# Reading an antibody interface on a Comamonadaceae transcriptional regulator

The starting design is an antibody Fv whose VH and VL loops sit across the helices and strands of a transcriptional regulator from Comamonadaceae.

Target sequence: MPMELLRELVRRPLPCTLTSEADIDRLRVLRAAGYIVAMLPRPGSGSELGRVLAITAQGRELLAQLQENASA

Starting design: VH: QVQLLESGGKLVKPGGSLRLSCAASGFTISEYRMIWIRQAPGKGLEWISYISAFTDRAIYADSLMGRFTISRDNAKNSLYLQMNSLRTEDTAVYYCARYGDMPLSPDWYAEAIAHWGQGTLVTVSS VL: DIVMTQSPLSLPVTPGEPASISCRSSQSLLISEGYSLLEWYLQKPGQSPQLLIYLVSYRASGVPDRFSGSGSGTDFTLKISRVEAEDAGVYYCMQLGKVPYTFGGGTKVEIK

Folding the sequences together gives this model.
């Protein structure tokens, strides 16, 4: 599920803003894994906004590997 | 209160091995990217490696490939650096650091390396 | 690897005067429109490094507003508007945009 969001982010102009609680949770996982750069609200804060600044080289490499495996 | 305490630094002969520990308190170590950085005496800072949050994926500086292994033990809330085939140029203070949330605005926070341990000295000498 | 070059290597400063430290990267640090992963640290004598600035220009919590960061692409600057005695130490820039993460060589700020 976080990988589906990473694929979607590749197609969007960055920076971008996401406001869904589920998307923010996915962004936390992606950022903690080192696949994106993002500004995110603290869990339990009053903020509901997440801003994705970039996809990292590690994130792009993972997406390329997943596309390669799927094509093969 | 976030604290990081490195330990295990000592005098080791070239070719030897050593494991450094970093005890974390005030946060859950598995939720943050954790980093090792070293500083040779009288020299600048050098990034060594990080381990990803949740997934234990590790990335290393190219110059250290194959000799060092980063890991963590979530039950002990601790980070480790296993160093093998040590060389005199590995002599340094080794710092443990957390790459994670920085509460820098009311609405958002970003990741930065804001929390560092005090360091532990490794001396590699005959 | 991205090489980070700092200048000057040593910077003696009279208290109350401004200071400026340059950091230049061998490749662009832009990660998206208007953003670069560049941090500044101060290492006071006998201490661990402490974060001053992240994302080029954002001050870390507790850092006085006399510290400011600026720059884009490959050229970055840390400025101290009025140097105080407690600002003495070695300043490092660091890029986190591409592994391996790399530091500048450091700038030693000395109070005259």
């Amino acid at each position: 599920m976080p990988m589906e969001l990473l694929r979607e982010l590749v197609r969007r102009p960055l920076p971008c803003t996401l406001t869904s609680e589920a998307d923010i949770d996915r962004l936390r996982v992606l950022r903690a894994a080192g696949y994106i750069v993002a500004m995110l609200p603290r869990p339990g804060s009053g903020s509901e906004l997440g801003r994705v600044l970039a996809i990292t080289a590690q994130g792009r490499e993972l997406l390329a590997q997943l596309q390669e495996n799927a094509s093969a | 209160q976030v604290q990081l305490l490195e330990s295990g630094g000592k005098l080791v002969k070239p070719g030897g091995s050593l494991r450094l520990s970093c005890a974390a308190s005030g946060f859950t170590i598995s939720e943050y990217r954790m980093i090792w950085i070293r500083q040779a005496p009288g020299k600048g800072l050098e990034w060594i490696s990080y381990i990803s949050a949740f997934t234990d994926r590790a990335i290393y500086a190219d110059s250290l490939m194959g000799r060092f292994t980063i890991s963590r033990d979530n039950a002990k809330n601790s980070l480790y650096l296993q160093m093998n085939s040590l060389r005199t140029e590995d002599t340094a203070v080794y710092y443990c650091a957390r790459y994670g949330d920085m509460p820098l605005s009311p609405d958002w926070y970003a990741e930065a390396i804001a929390h560092w341990g005090q360091g532990t000295l490794v001396t590699v000498s005959s | 690897d991205i090489v980070m070059t700092q200048s000057p290597l040593s910077l003696p400063v009279t208290p109350g005067e401004p200071a400026s430290i340059s950091c230049r990267s061998s490749q662009s640090l832009l990660i998206s429109e208007g953003y670069s992963l560049l941090e500044w640290y101060l290492q006071k004598p006998g201490q661990s490094p402490q974060l001053l600035i992240y994302l080029v220009s954002y001050r870390a919590s507790g850092v006085p507003d006399r510290f400011s960061g600026s720059g884009s692409g490959t050229d970055f600057t840390l400025k101290i508007s009025r140097v105080e005695a407690e600002d003495a130490g070695v300043y490092y820039c660091m890029q986190l945009g591409k592994v391996p993460y790399t530091f500048g060589g450091g700038t030693k700020v000395e109070i005259k």

Residues are numbered sequentially along each chain, not by an antibody scheme. CDR-H1 and CDR-H2 meet the target where a helix ends, around its Ala32 and Ala33. CDR-H3 forms salt bridges with target Arg31 and pairs with the backbone of target Leu40, while CDR-L1 covers a hydrophobic patch that includes target Val37 and Leu53.

Every structure here, and every verdict on whether a mutation helps, harms or preserves binding, is computed rather than measured. Each variant is made from and compared with the best design so far, called the reference.

## The hydrophobic patch and the helix end

What happens when VL serine 32 to aspartate is combined with VL leucine 37 to tyrosine?

Result: The variant is predicted to bind more weakly and is set aside. In the reference, VL Ser32 hydrogen-bonds to the backbone of target Leu53, and VL Leu37 rests on target Val37. The variant cannot be placed reliably on the target. Either the new charge or the larger ring may suit this patch poorly.

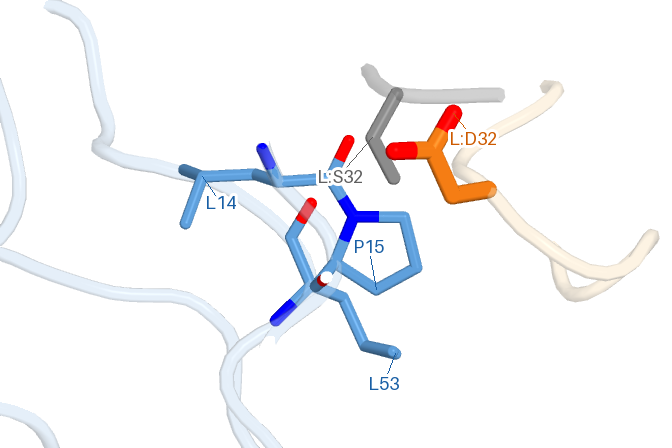
VL serine 32 to aspartate, with the old side chain gray, the new one orange, and target Leu14, Pro15 and Leu53 blue. Only one of the repeated predictions is pictured each time, with dashes for its possible hydrogen bonds; the discussion ignores those that don't recur across predictions.

How does VH arginine 33 to methionine fare?

Result: It is predicted to weaken binding, so arginine stays. VH Arg33 donates a hydrogen bond to the backbone of target Arg31. Methionine's side chain cannot, which may explain the loss, though its own contacts are uncertain.

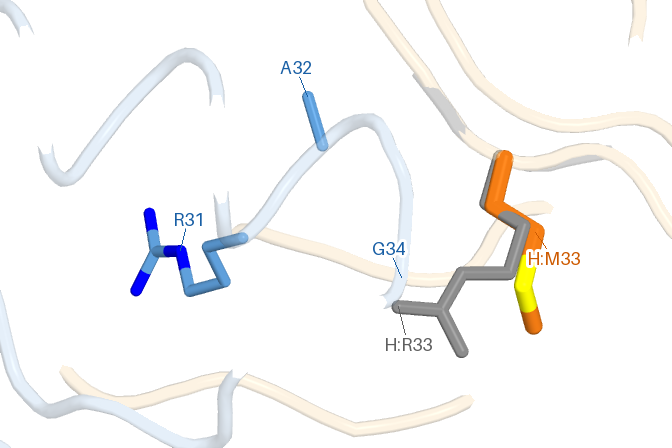
VH arginine 33 to methionine, overlaid on the reference pose beside target Arg31, Ala32 and Gly34.

## Around target Gln58, Leu53 and Ala32

In CDR-L3, what does VL valine 99 to proline do?

Result: This variant is predicted to bind more tightly and becomes the reference. Both side chains only graze target Gln58, so the local contact does not explain the gain. Elsewhere, VH Arg33 now lies against target Ala32. Proline restricts the backbone and may subtly change how the loops sit.

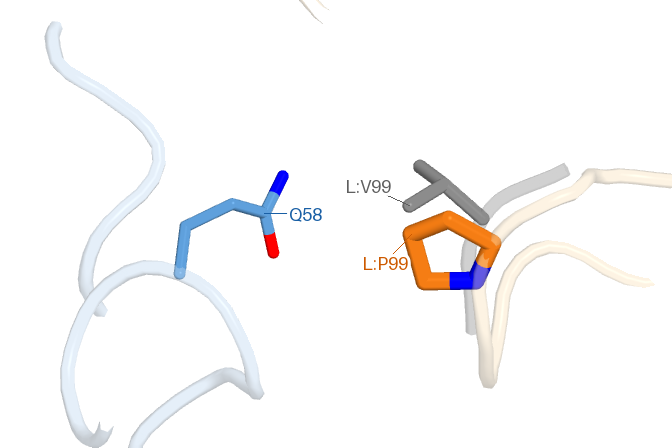
VL valine 99 to proline beside target Gln58.

Back in CDR-L1, what follows from VL serine 32 to phenylalanine?

Result: Binding is predicted to be worse, and the mutation is dropped. The serine now makes only glancing contact with target Pro15 and Leu53. No dependable arrangement emerges with phenylalanine, perhaps because there is too little room for a ring.

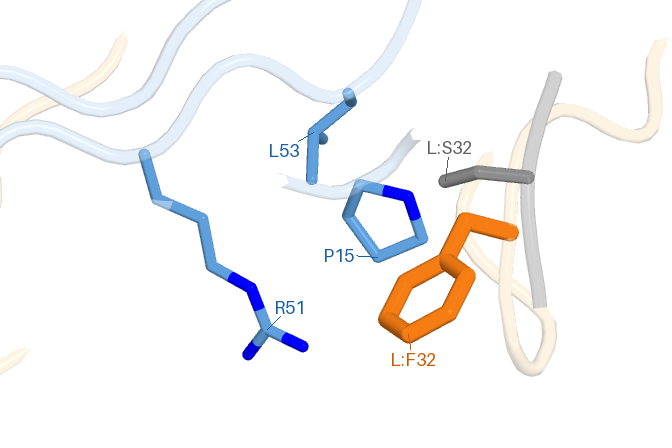
VL serine 32 to phenylalanine near target Pro15, Arg51 and Leu53.

What if the mutation is VH arginine 33 to aspartate?

Result: The variant is predicted to bind far more weakly, and the reference stands. Arginine leans on target Ala32, whereas the aspartate complex is poorly defined. A short acid probably cannot reach as far, and it may be repelled by the carbonyl oxygens exposed where the helix ends.

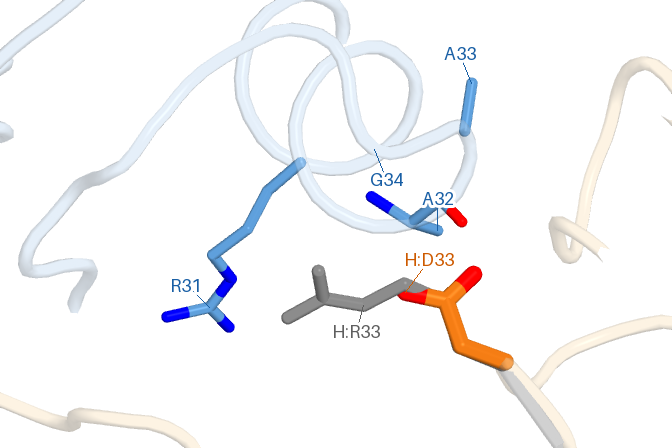
VH arginine 33 to aspartate, overlaid on the reference pose beside target Arg31, Ala32, Ala33 and Gly34.

How does VH isoleucine 59 to leucine compare?

Result: Predicted binding is about the same, and isoleucine is retained. Both isomers sit against target Gln58, suggesting that this contact is not sensitive to where the side chain branches.

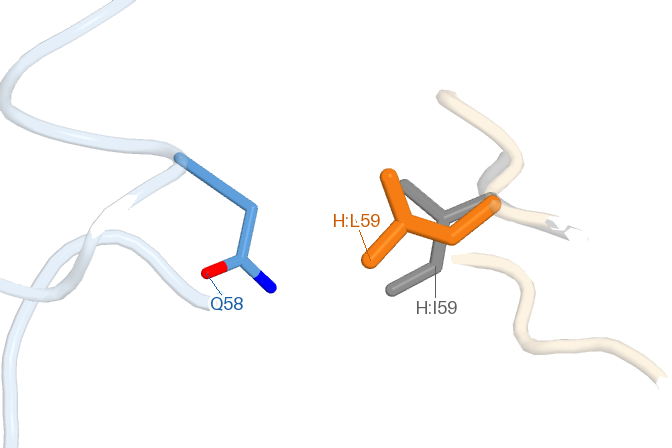
VH isoleucine 59 to leucine beside target Gln58.

## CDR-L1, CDR-H1 and CDR-H2

What is the effect of VL isoleucine 31 to serine?

Result: It is predicted to weaken binding greatly and is not kept. VL Ile31 covers target Val37 and Leu53. With serine, the binder finds no convincing position, plausibly because a small polar group cannot replace that hydrophobic cover.

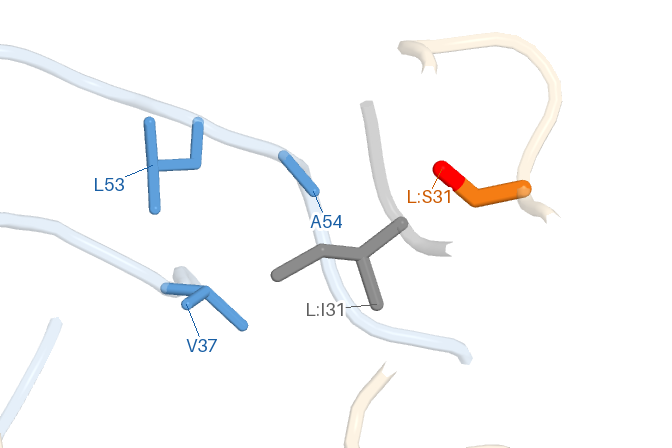
VL isoleucine 31 to serine near target Val37, Leu53 and Ala54.

What comes of pairing VH serine 52 to tryptophan with VH arginine 57 to phenylalanine?

Result: The variant is predicted to bind worse, and neither mutation is kept. VH Ser52 fits against target Ala33, and VH Arg57 hydrogen-bonds to target Tyr35. The new contacts are uncertain. Tryptophan may crowd the helix end, and phenylalanine cannot make that hydrogen bond, so either could be responsible.

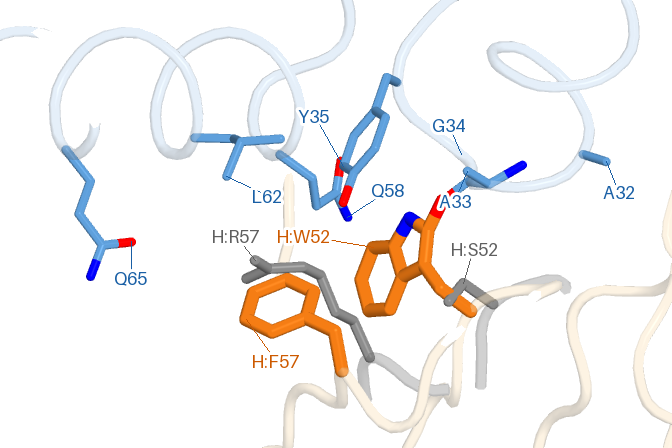
VH serine 52 to tryptophan and arginine 57 to phenylalanine, with target residues including Ala33, Tyr35, Gln58 and Leu62.

How does the design respond to VH arginine 33 to asparagine together with VL leucine 37 to asparagine?

Result: Far weaker binding is predicted, leaving the reference unchanged. The original residues touch target Ala32 and Val37, respectively, and the variant has no trustworthy placement. One mutation shortens a long side chain and the other makes a hydrophobic one polar, but their effects cannot be separated.

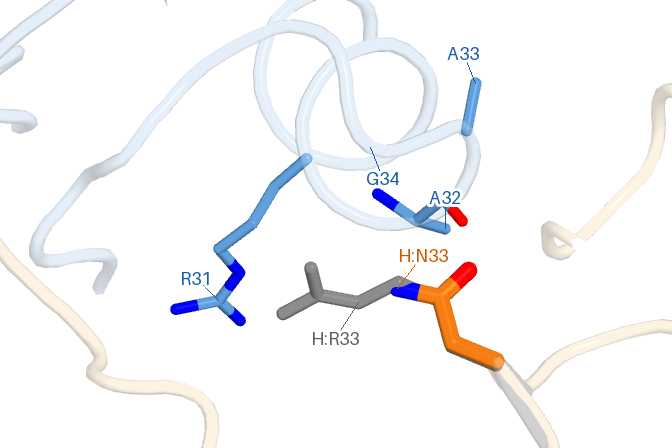
VH arginine 33 to asparagine, overlaid on the reference pose beside target Arg31, Ala32, Ala33 and Gly34.

What about VL isoleucine 31 to valine with VL serine 32 to glycine?

Result: The pair is predicted to strengthen binding, and both mutations enter the reference. Valine preserves the contacts with target Val37 and Leu53. Glycine brushes target Leu53, where serine also brushed Pro15.

Elsewhere, VL Glu33 settles against target Leu53, and two hydrogen bonds seen in the starting design return: VH Tyr50 to target Gln58, and VH Ser52 to the backbone of target Ala33. A trimmer loop may seat the whole Fv better, though neither mutation can be credited alone.

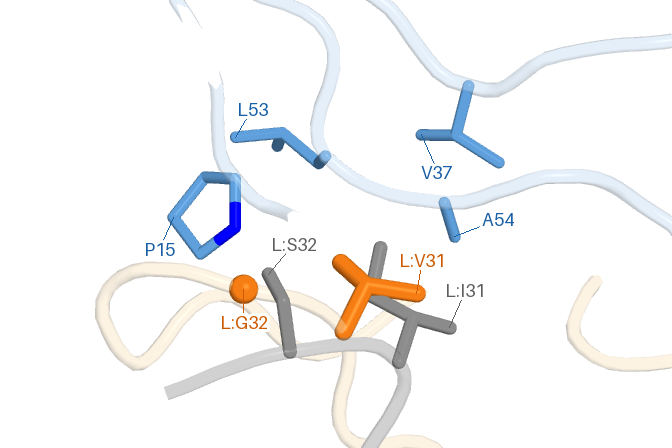
VL isoleucine 31 to valine and serine 32 to glycine near target Pro15, Val37, Leu53 and Ala54.

From here, what does VL valine 31 to phenylalanine do?

Result: The variant is predicted to bind much worse, so valine stays. Valine nestles against target Val37 and Leu53, while phenylalanine yields no clear bound arrangement. Alongside the serine variant, this suggests that the position needs both hydrophobicity and moderate size.

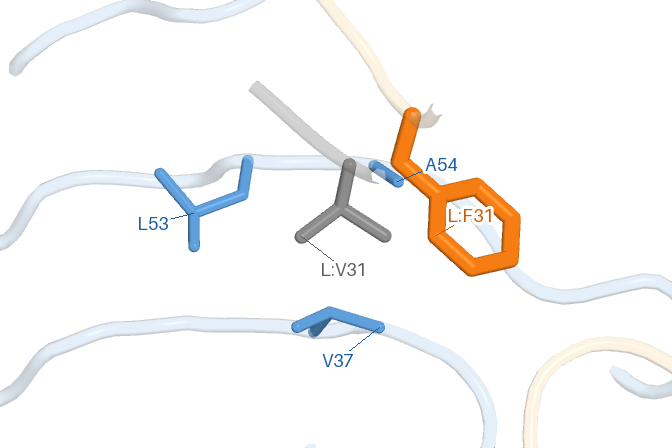
VL valine 31 to phenylalanine near target Val37, Leu53 and Ala54.

In CDR-H1, how do VH glutamate 31 to isoleucine and VH arginine 33 to glutamate fare together?

Result: They are predicted to weaken binding sharply and are discarded. VH Glu31 hardly reaches target Ala32, while VH Arg33 lies against target Ala32 and Gly34. The variant's contacts cannot be assigned with confidence. Losing arginine fits the earlier pattern, but the isoleucine may contribute too.

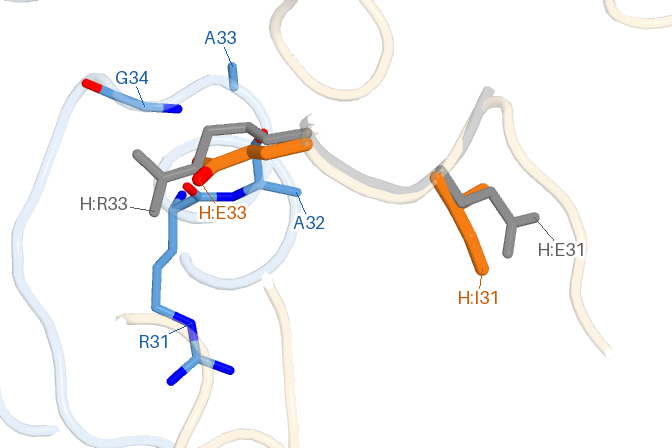
VH glutamate 31 to isoleucine and arginine 33 to glutamate, overlaid on the reference pose beside target Arg31, Ala32, Ala33 and Gly34.

In CDR-H2, what is the effect of VH threonine 55 to serine?

Result: Predicted binding is essentially unchanged, and the reference keeps threonine. Threonine skims target Ala33 and Tyr35, and serine skims only the latter. The missing methyl group appears to matter little.

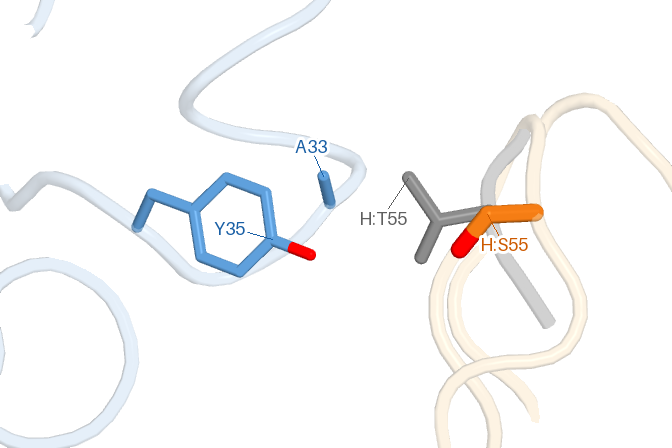
VH threonine 55 to serine near target Ala33 and Tyr35.

## CDR-H3 and the target's strands

What happens with VH tyrosine 109 to glutamate?

Result: The variant is predicted to bind far more tightly and becomes the reference. Like tyrosine, glutamate uses its backbone to hydrogen-bond with target Arg31 and Leu40, and it rests against target Arg42. Its carboxylate adds salt bridges to target Arg28 and Arg31, a charge match that probably drives the gain.

The backbones of VH Ser105 and Asp107 also gain hydrogen bonds to target Arg42. VH Arg33 trades its contact with target Ala32 for a hydrogen bond to the backbone of target Arg31, and VL Val31 loses its packing against target Leu53.

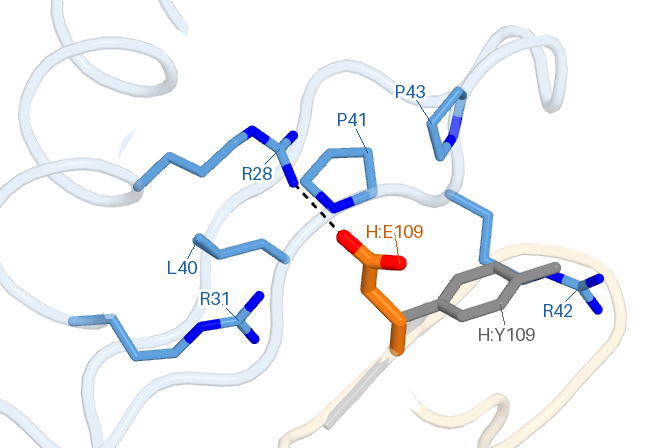
VH tyrosine 109 to glutamate, with target residues including Arg28, Arg31, Leu40 and Arg42.

What does VL leucine 37 to tyrosine do on its own?

Result: It is predicted to weaken binding greatly, so leucine stays. Both residues contact target Val37, and VH Ala110 even gains a contact with target Met39. The contacts therefore do not explain the loss, though fitting in a larger, more polar side chain may carry a cost.

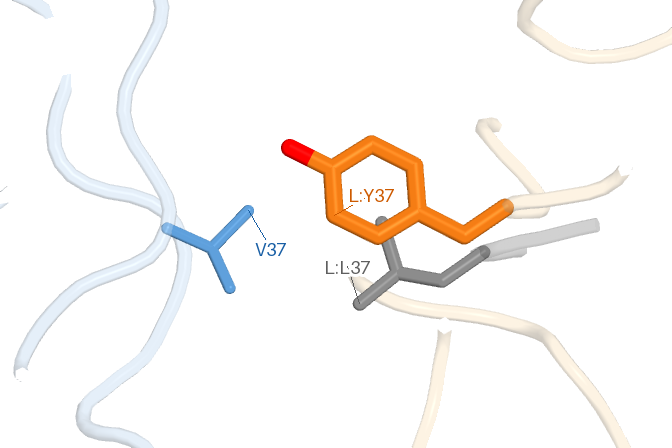
VL leucine 37 to tyrosine beside target Val37.

## The interface as a whole

The best design carries VH tyrosine 109 to glutamate, VL isoleucine 31 to valine, VL serine 32 to glycine and VL valine 99 to proline. It is predicted to bind far better than the starting design, and its interface is modelled with confidence.

Final design: VH: QVQLLESGGKLVKPGGSLRLSCAASGFTISEYRMIWIRQAPGKGLEWISYISAFTDRAIYADSLMGRFTISRDNAKNSLYLQMNSLRTEDTAVYYCARYGDMPLSPDWEAEAIAHWGQGTLVTVSS VL: DIVMTQSPLSLPVTPGEPASISCRSSQSLLVGEGYSLLEWYLQKPGQSPQLLIYLVSYRASGVPDRFSGSGSGTDFTLKISRVEAEDAGVYYCMQLGKPPYTFGGGTKVEIK

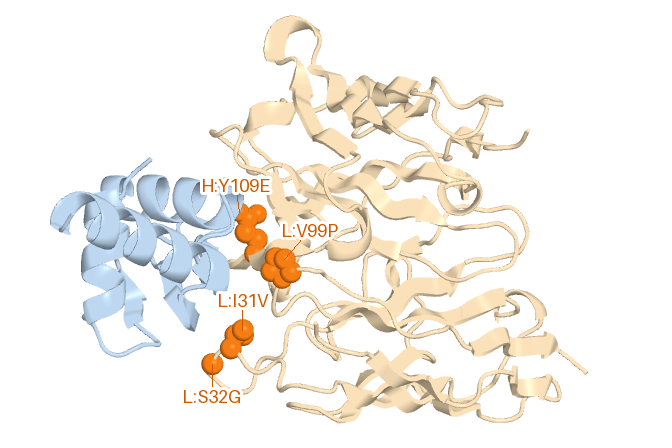
The final complex, with the target pale blue, the binder pale orange and the side chains that differ from the start shown as orange spheres.

Against this target, the predictions favor an acidic CDR-H3. VH Asp101, Glu109 and Glu111 all pair with target Arg31, and VH Glu109 also reaches target Arg28. The loop's backbone bonds to target Leu40 and Arg42, while VH Trp108 covers target Met39 and Arg51.

At the helix end, they favor arginine at VH 33, with VH Ser52 and Ala53 hydrogen-bonding to the target backbone nearby. Conservative mutations at VH 55 and 59 appear tolerated, and proline is preferred to valine at VL 99.

Over the hydrophobic patch, they favor moderate aliphatic side chains: leucine at VL 37, and valine at VL 31 paired with glycine at VL 32. They argue against replacing VH Arg33, especially with an acid, putting serine at VL 31, or adding aromatic rings at VL 31, 32 or 37, or at VH 52 and 57 together.